The target is proteasome assembly chaperone 4 from Mucorales: MATKSIIHTFYLYTRASIFFSLFFFYKLYTMITVEPEFKIYQETHLFMTEPVHFQVTGMRQSVFIWVGKEDGKLGDLSMAVPPFASHTVASSTSLLGKSVSEESKNLARKLAKRYKQQFYVSFNLNQSDDMLFVFVEKKLMEILKTIF

The starting design is a 73-residue minibinder: MKEYKLENGKIRTSYDPDKNVLILEFINNENGKISRERLEISPIDSKDPESKRRVRAILYEDGDRYEYERTFE

Backbone model:
Amino acid sequence: MATKSIIHTFYLYTRASIFFSLFFFYKLYTMITVEPEFKIYQETHLFMTEPVHFQVTGMRQSVFIWVGKEDGKLGDLSMAVPPFASHTVASSTSLLGKSVSEESKNLARKLAKRYKQQFYVSFNLNQSDDMLFVFVEKKLMEILKTIF
Amino acid sequence: MKEYKLENGKIRTSYDPDKNVLILEFINNENGKISRERLEISPIDSKDPESKRRVRAILYEDGDRYEYERTFE
């Protein structure tokens, strides 16, 4: 009787130790392999009493940003990728052939460099205003902190 | 699918995680006329090292389809 009890106890201990090790490896694996989730952020902020609407959408390997007015129109579309290897300048292009805004290209390049991701930026505001651009960039940085 | 409801329009957004395709519909009402633009953003296969430097979008407007793709060096 005592001999069977000792063998059974040792067997259970060995199996528990194996399961404990596998559980830790599984937890470590899941903690290390985090993929970006699809997330949509939609916010309205007032600039000097005028509504400015923001949509920021996170995808697996890129971010889409739309900034616009109450009409919900697609403005220009600019795209950027992070700087290549040791380069300090991100690359960008405009895709839609509509009136090209340097603001959306410059914003896309800046964000792609900062966050090391592809960025698709549609900037649909009728006025070029340095204060408006600063306001927009500040709000986008606040939203992007919840993604990155 | 999620909507961004605006005063004079809306943006409908959906995402296909298997294909990594973002679909956006821009819908607005201007002087009683409803217009729709559909934009598909489909970054190319993430396992391809070249795909990190490639952007791709498809625009549907007035029944026409425009595909844009650029690979950066």

The site lies mostly on the target's strands. Binder strands 1 to 3 cover a hydrophobic patch that includes target Phe38, Met59, Phe64 and Trp66, and reach the target loop from Glu70 to Leu74. Binder strands 4 to 6 and the nearby loops meet target Met79, Leu95, Leu96, Lys98, Gln118 and Tyr120.

Every structure here, and every gain, loss or tie in binding, is a computed estimate rather than a measurement. Each trial is compared with the baseline, the best design up to that point.

Trial 1 is R53H. Binder Arg53 sits in a loop and rests against target Phe84. Predicted binding stays about level, and the baseline is unchanged. The histidine lies against target Met79 and Gln118 and hydrogen-bonds to Tyr120, while binder Arg54 loses its backbone hydrogen bond to target Gln118. The gains and losses probably cancel.

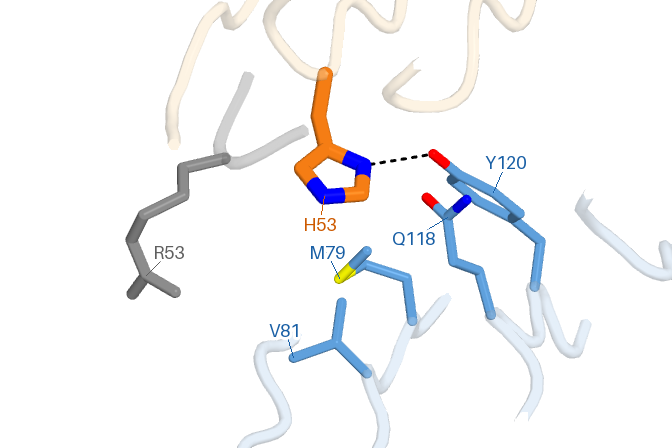
R53H near target Met79, Gln118 and Tyr120, with the old binder laid onto the new pose; in close-ups the old side chain is gray, the new one orange and the target blue. Each close-up shows one of several predicted models, with close polar atoms joined by dashes; the text counts only contacts that most of the models share.

Trial 2 is E3S/L24E. Binder Glu3, in strand 1, only grazes target Gln42, while Leu24, in strand 3, packs against target Phe64. Against the baseline, this variant loses heavily on predicted affinity. No reliable bound arrangement emerges. Burying a carboxylate beside an aromatic ring is costly, which makes L24E the likelier cause, although the pair does not isolate it.

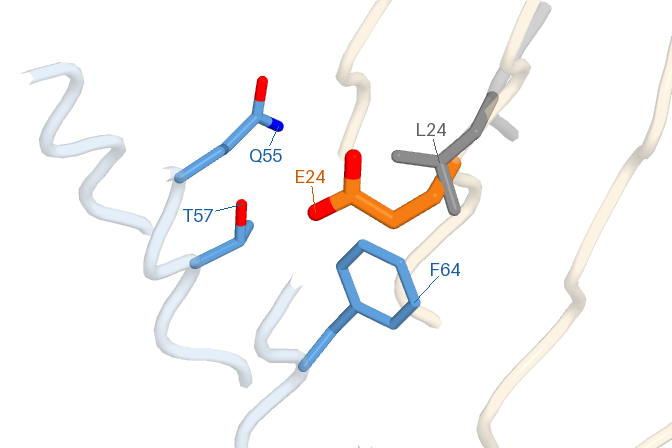
L24E beside target Gln55, Thr57 and Phe64, with the variant laid onto the earlier design's pose.

Trial 3 is L6G/L24I. Binder Leu6, in strand 1, touches target His53, Trp66 and Glu70, and Leu24 lies on target Phe64. The pair is predicted to underperform the baseline by a wide margin. Ile24 still reaches Phe64, but Gly6 makes no lasting contact, and binder Gly9 loses its backbone hydrogen bond to target Glu70. Removing the leucine at position 6 may loosen the adjoining turn, though Ile24 could contribute to the loss.

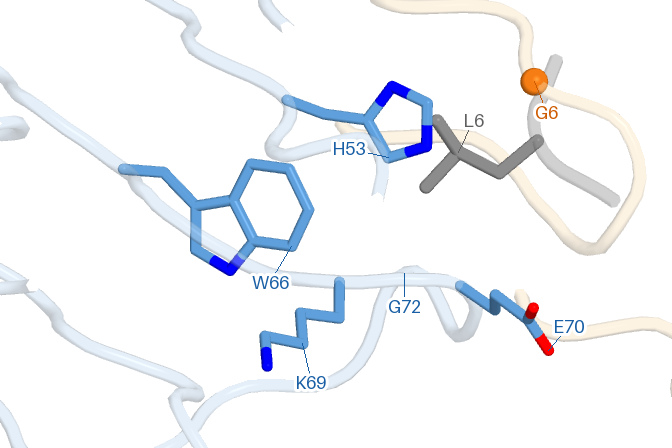
L6G with target His53, Trp66 and Glu70.

Trial 4 is G9N/F26I. Binder Gly9, at the start of strand 2, pairs backbone to backbone with target Glu70, and Phe26, in strand 3, lies against target Trp66 and Leu74. The variant is modelled to bind much more loosely. Asn9 bonds to the backbone of target Asp71 instead, and Ile26 touches target Gly72, Lys73 and Leu74 but misses Trp66. Either the altered turn or the lost aromatic packing could be responsible.

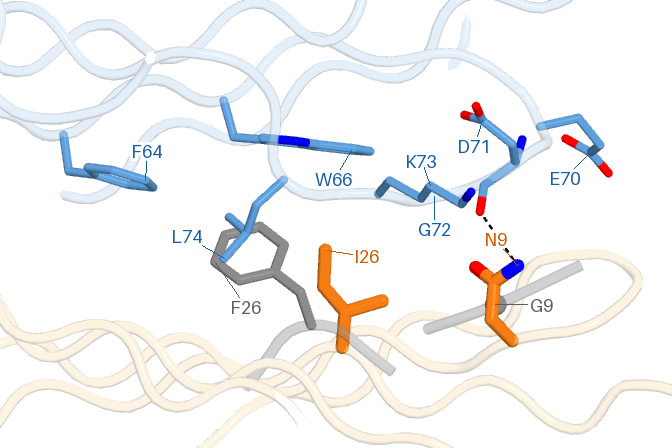
G9N/F26I with target Trp66 and the loop from Glu70 to Leu74.

Trial 5 is N20W/R53I. Binder Asn20, in strand 3, touches target Arg60, and Arg53 touches target Phe84. The computed effect on binding is strongly unfavorable. Trp20 stays against Arg60, while Ile53 only brushes target Gln118 and Tyr120. Binder Arg54 and Arg56 lose their backbone hydrogen bonds to those two residues, so the edge of strand 5 may be less well anchored. Neither substitution can be singled out.

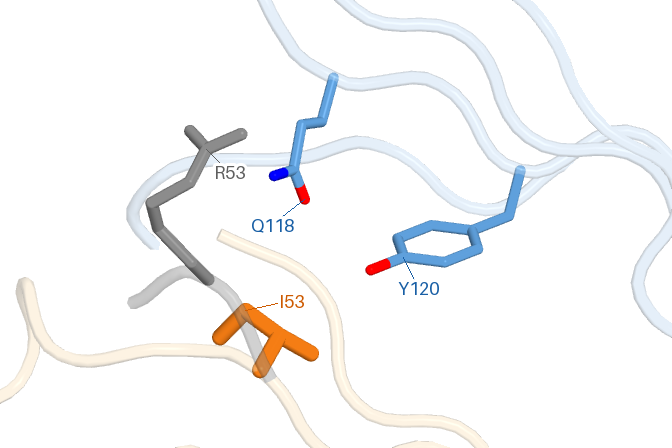
R53I near target Gln118 and Tyr120, with the old binder laid onto the new pose.

Trial 6 is N8H/R53F. Binder Asn8, in the first turn, packs against target Glu70 and shares a backbone hydrogen bond with it; Arg53 lies on target Phe84. The pair seems to hurt predicted binding. His8 preserves the Glu70 contacts, but Phe53 moves to target Met59, the pose shifts, and binder Leu22 and Ile41 leave target Phe64. Position 53 may suit polar residues better than hydrophobic ones, although both hydrophobic replacements come with a second substitution.

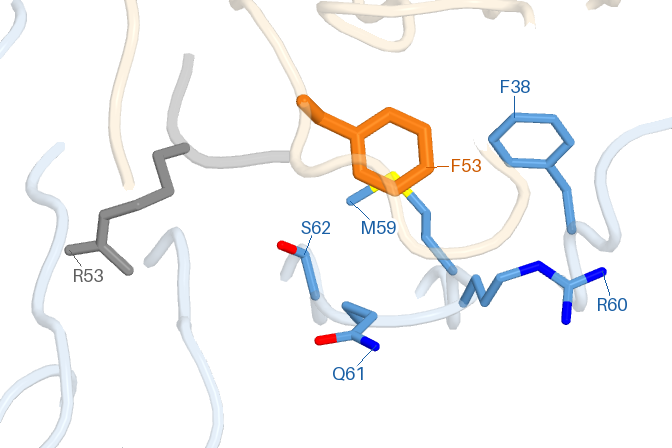
R53F near target Phe38, Met59 and Arg60, with the old binder laid onto the new pose.

Trial 7 is L22G. Binder Leu22, in strand 3, sits among target Phe38, Thr57, Met59 and Phe64. Predicted binding drops sharply, and the model cannot place the binder with confidence. This single substitution shows that the design depends on Leu22. Glycine probably leaves a cavity in the hydrophobic patch, and its flexibility may also weaken the strand.

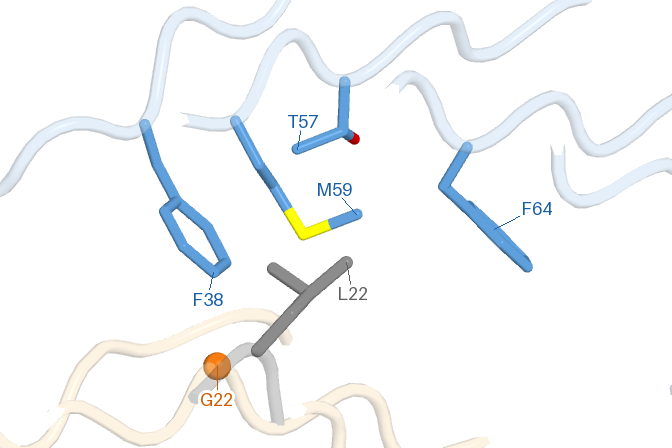
L22G among target Phe38, Thr57, Met59 and Phe64.

Trial 8 is E37G. Binder Glu37, in strand 4, forms a salt bridge with target Lys98. On computed affinity, the variant loses badly to the baseline. Gly37 hardly reaches target Leu74, the pose shifts, and distant binder Lys2 comes away from target Ile40 and Gln42. The charge pair may help hold the whole sheet in position, though glycine in a strand could be disruptive in itself.

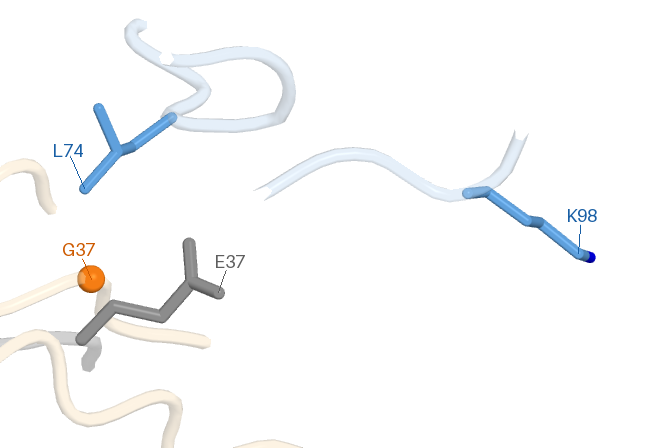
E37G with target Leu74 and Lys98.

Trial 9 is L6Y/F26T. Binder Leu6 and Phe26 both touch target Trp66, with Leu6 also meeting target His53 and Glu70, and Phe26 meeting target Leu74. The variant is expected to fall far short of the baseline. It has no dependable pose, so there are no new contacts to interpret. Tyrosine may fit poorly at position 6, or threonine may be too small and polar to replace the ring at 26.

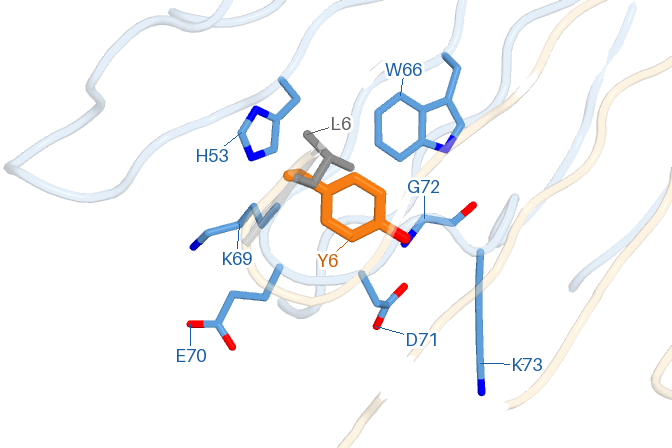
L6Y with target His53, Trp66 and the loop around Glu70.

Trial 10 is L6S/Y15M. Binder Leu6 lies against target His53, Trp66 and Glu70, and Tyr15, in strand 2, against target Phe38 and Met59. The prediction is for much looser binding. Ser6 holds no stable contact, binder Glu7 and Asn8 stop packing against Glu70, and Met15 retains only Phe38. Smaller and larger replacements for Leu6 all appear in losing pairs, which suggests, without isolating the effect, that a medium aliphatic side chain fits best.

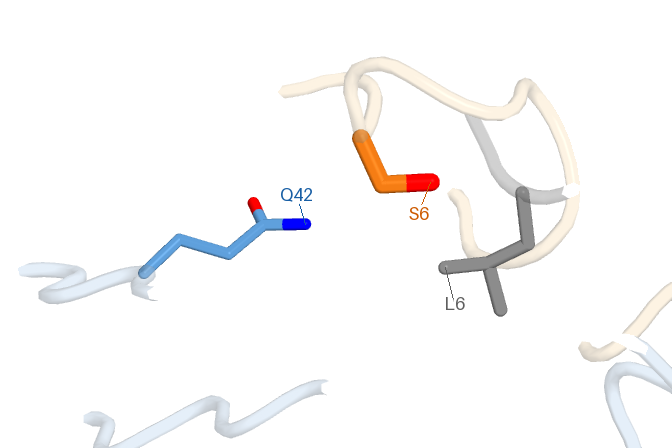
L6S and target Gln42, with the old binder laid onto the new pose.

Trial 11 is Y15W, again replacing the binder tyrosine that touches target Phe38 and Met59. The computed effect is essentially neutral, and the baseline stays. Trp15 keeps Phe38 and trades Met59 for target Pro36, while binder Leu22 loses touch with target Phe38 and Phe64. This edge of the patch apparently has room for a larger ring but offers no net reward for it.

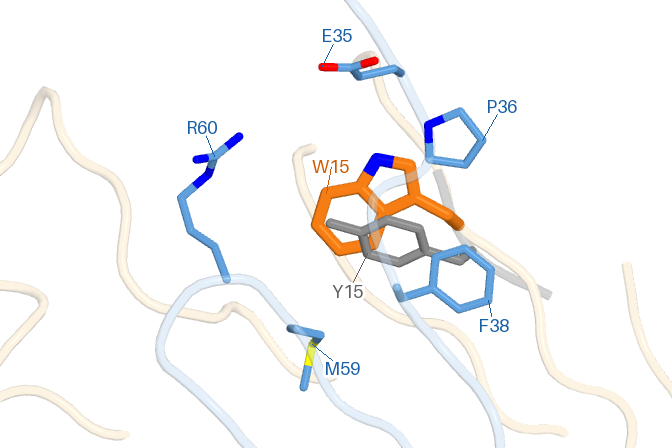
Y15W with target Pro36, Phe38 and Met59.

Trial 12 is Y4K/N28S. Binder Tyr4, in strand 1, packs against target Gln42, His53, Gln55 and Trp66, and hydrogen-bonds to target Thr44 and the backbone of Glu43. Binder Asn28, in strand 3, touches target Lys73. The pair seems to help predicted binding and becomes the baseline.

Lys4 keeps Gln42, His53 and the bond to Thr44. Ser28 stays against Lys73 and adds a hydrogen bond to the backbone of target Asp71, while binder Phe26 gains target Phe64, Gly72 and Lys73. The smaller serine may let strand 3 settle closer to the target loop, but the credit belongs to the pair. Notice that position 4 gives up contacts in a design that ranks higher.

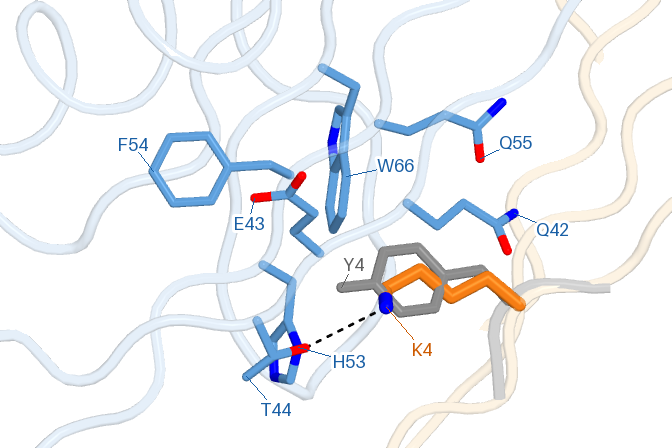
Y4K with target Gln42, Thr44, His53, Gln55 and Trp66.

Trial 13 is E30K. In the new baseline, binder Glu30, in strand 3, forms a salt bridge with target Lys73 but also sits near the like charge of target Asp71. Predicted binding drops. Lys30 pairs with Asp71 instead, and binder Ser28 loses its hydrogen bond to that residue's backbone. Relieving the repulsion apparently does not repay the loss of this bond and the Lys73 bridge.

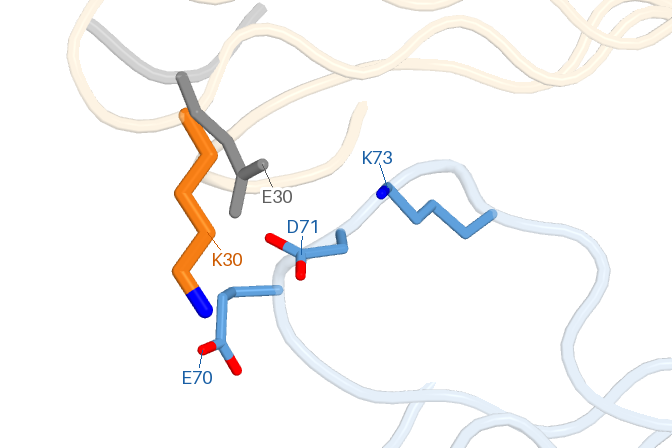
E30K with target Glu70, Asp71 and Lys73.

Trial 14 is Y68R. Binder Tyr68, in strand 6, rests on target Leu95. The variant loses to the baseline on predicted affinity. Arg68 only skims target Leu95, Leu96 and Gly97, and a new salt bridge between binder Glu50 and target Arg60 does not make up the difference. A flat ring probably covers the leucine better than a flexible, charged chain does.

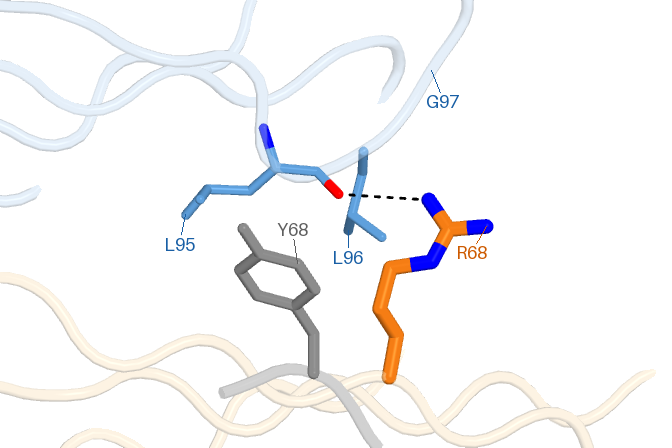
Y68R near target Leu95, Leu96 and Gly97, with the old binder laid onto the new pose.

Trial 15 is T13H/F26D. Binder Thr13, in strand 2, touches target Phe38 and Ile40 and hydrogen-bonds to target Gln55. Binder Phe26 now spans target Phe64, Trp66 and Gly72 to Leu74. The pair is modelled to underperform the baseline severely. The binder docks differently, with His13 on target Leu95 and Asp26 bonded to target Gln61 and Gln118. As with isoleucine and threonine at position 26, losing the ring is a plausible cause, though each comes with another substitution.

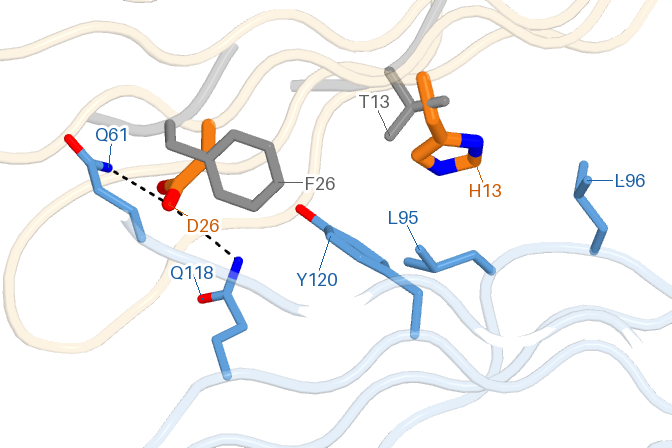
T13H/F26D with target Gln61, Leu95 and Gln118, the old binder laid onto the new pose.

Trial 16 is K4M/Y68R. Binder Lys4 touches target Gln42 and His53 and hydrogen-bonds to target Thr44; Tyr68 lies on target Leu95. The variant is predicted to bind far more loosely. Met4 touches target Gln42 and Glu43 without bonding to Thr44, Arg68 finds no steady partner, and the pose shifts. Because Y68R alone costs less, K4M probably adds to the loss, perhaps by removing the hydrogen bond that both tyrosine and lysine supply.

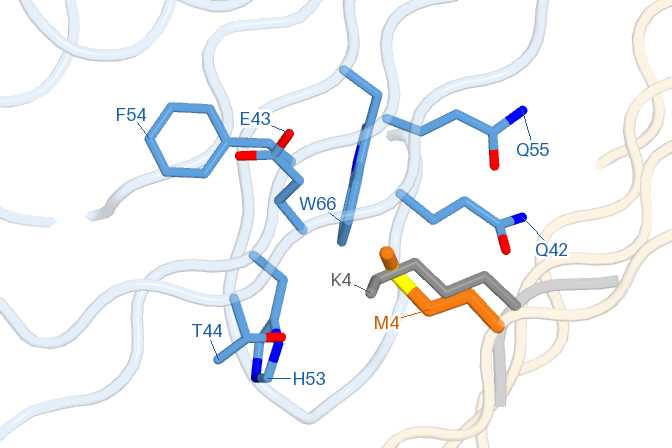
K4M with target Gln42, Glu43, Thr44 and His53.

Trial 17 is P43Q. Binder Pro43 sits in the loop after strand 4, against target Met59. The predicted effect is favorable, and the substitution is carried forward. Gln43 reaches target Phe38 as well as Met59, and binder Ile41 also gains Met59, although it leaves target Phe64. A longer side chain and a freer backbone may let this loop fit the rim of the hydrophobic patch more closely.

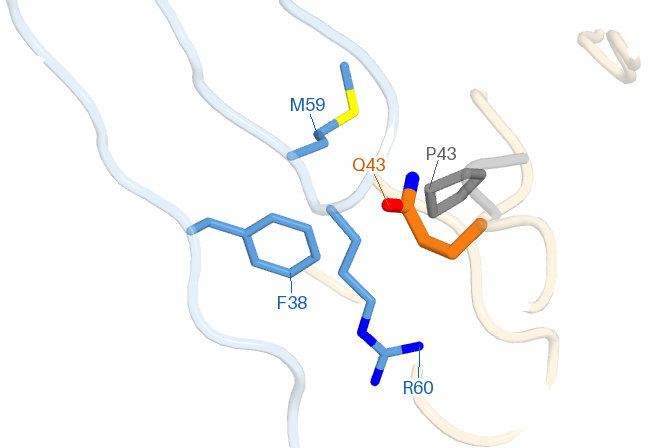
P43Q near target Phe38, Met59 and Arg60, with the old binder laid onto the new pose.

The best design overall carries Y4K/N28S/P43Q. It has a confidently modelled interface and is predicted to bind far better than the start: MKEKKLENGKIRTSYDPDKNVLILEFISNENGKISRERLEISQIDSKDPESKRRVRAILYEDGDRYEYERTFE

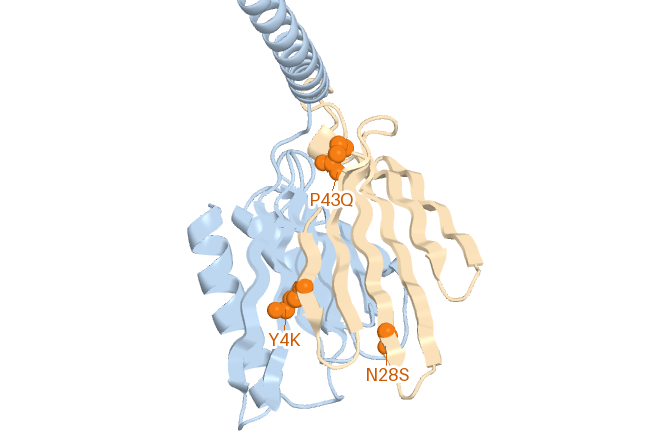
The final complex, with the target pale blue, the binder pale orange and the side chains that differ from the start as orange spheres.

For this target, the predictions favor a binder sheet that presents hydrophobic side chains to target Phe38, Met59, Phe64 and Trp66. The clearest case is binder Leu22. Paired substitutions also point, less directly, to Leu6, a nonpolar residue at 24 and an aromatic ring at 26. Binder position 15 accepts tyrosine or tryptophan, and tyrosine is preferred to arginine at 68, over target Leu95.

Around these contacts, the predictions favor polar anchors: binder Glu37 for target Lys98, Glu30 for target Lys73, and a hydrogen-bonding side chain at 4 for target Thr44. Lys4 works well together with a small serine at 28, and glutamine improves on proline at 43. The backbone hydrogen bonds from the binder's first turn to target Glu70, and from the start of strand 5 to target Gln118, appear worth preserving.

The changes to avoid are glycine at contacting strand positions, acidic residues facing the aromatic patch, charge reversal at binder position 30 and, more tentatively, hydrophobic residues at 53.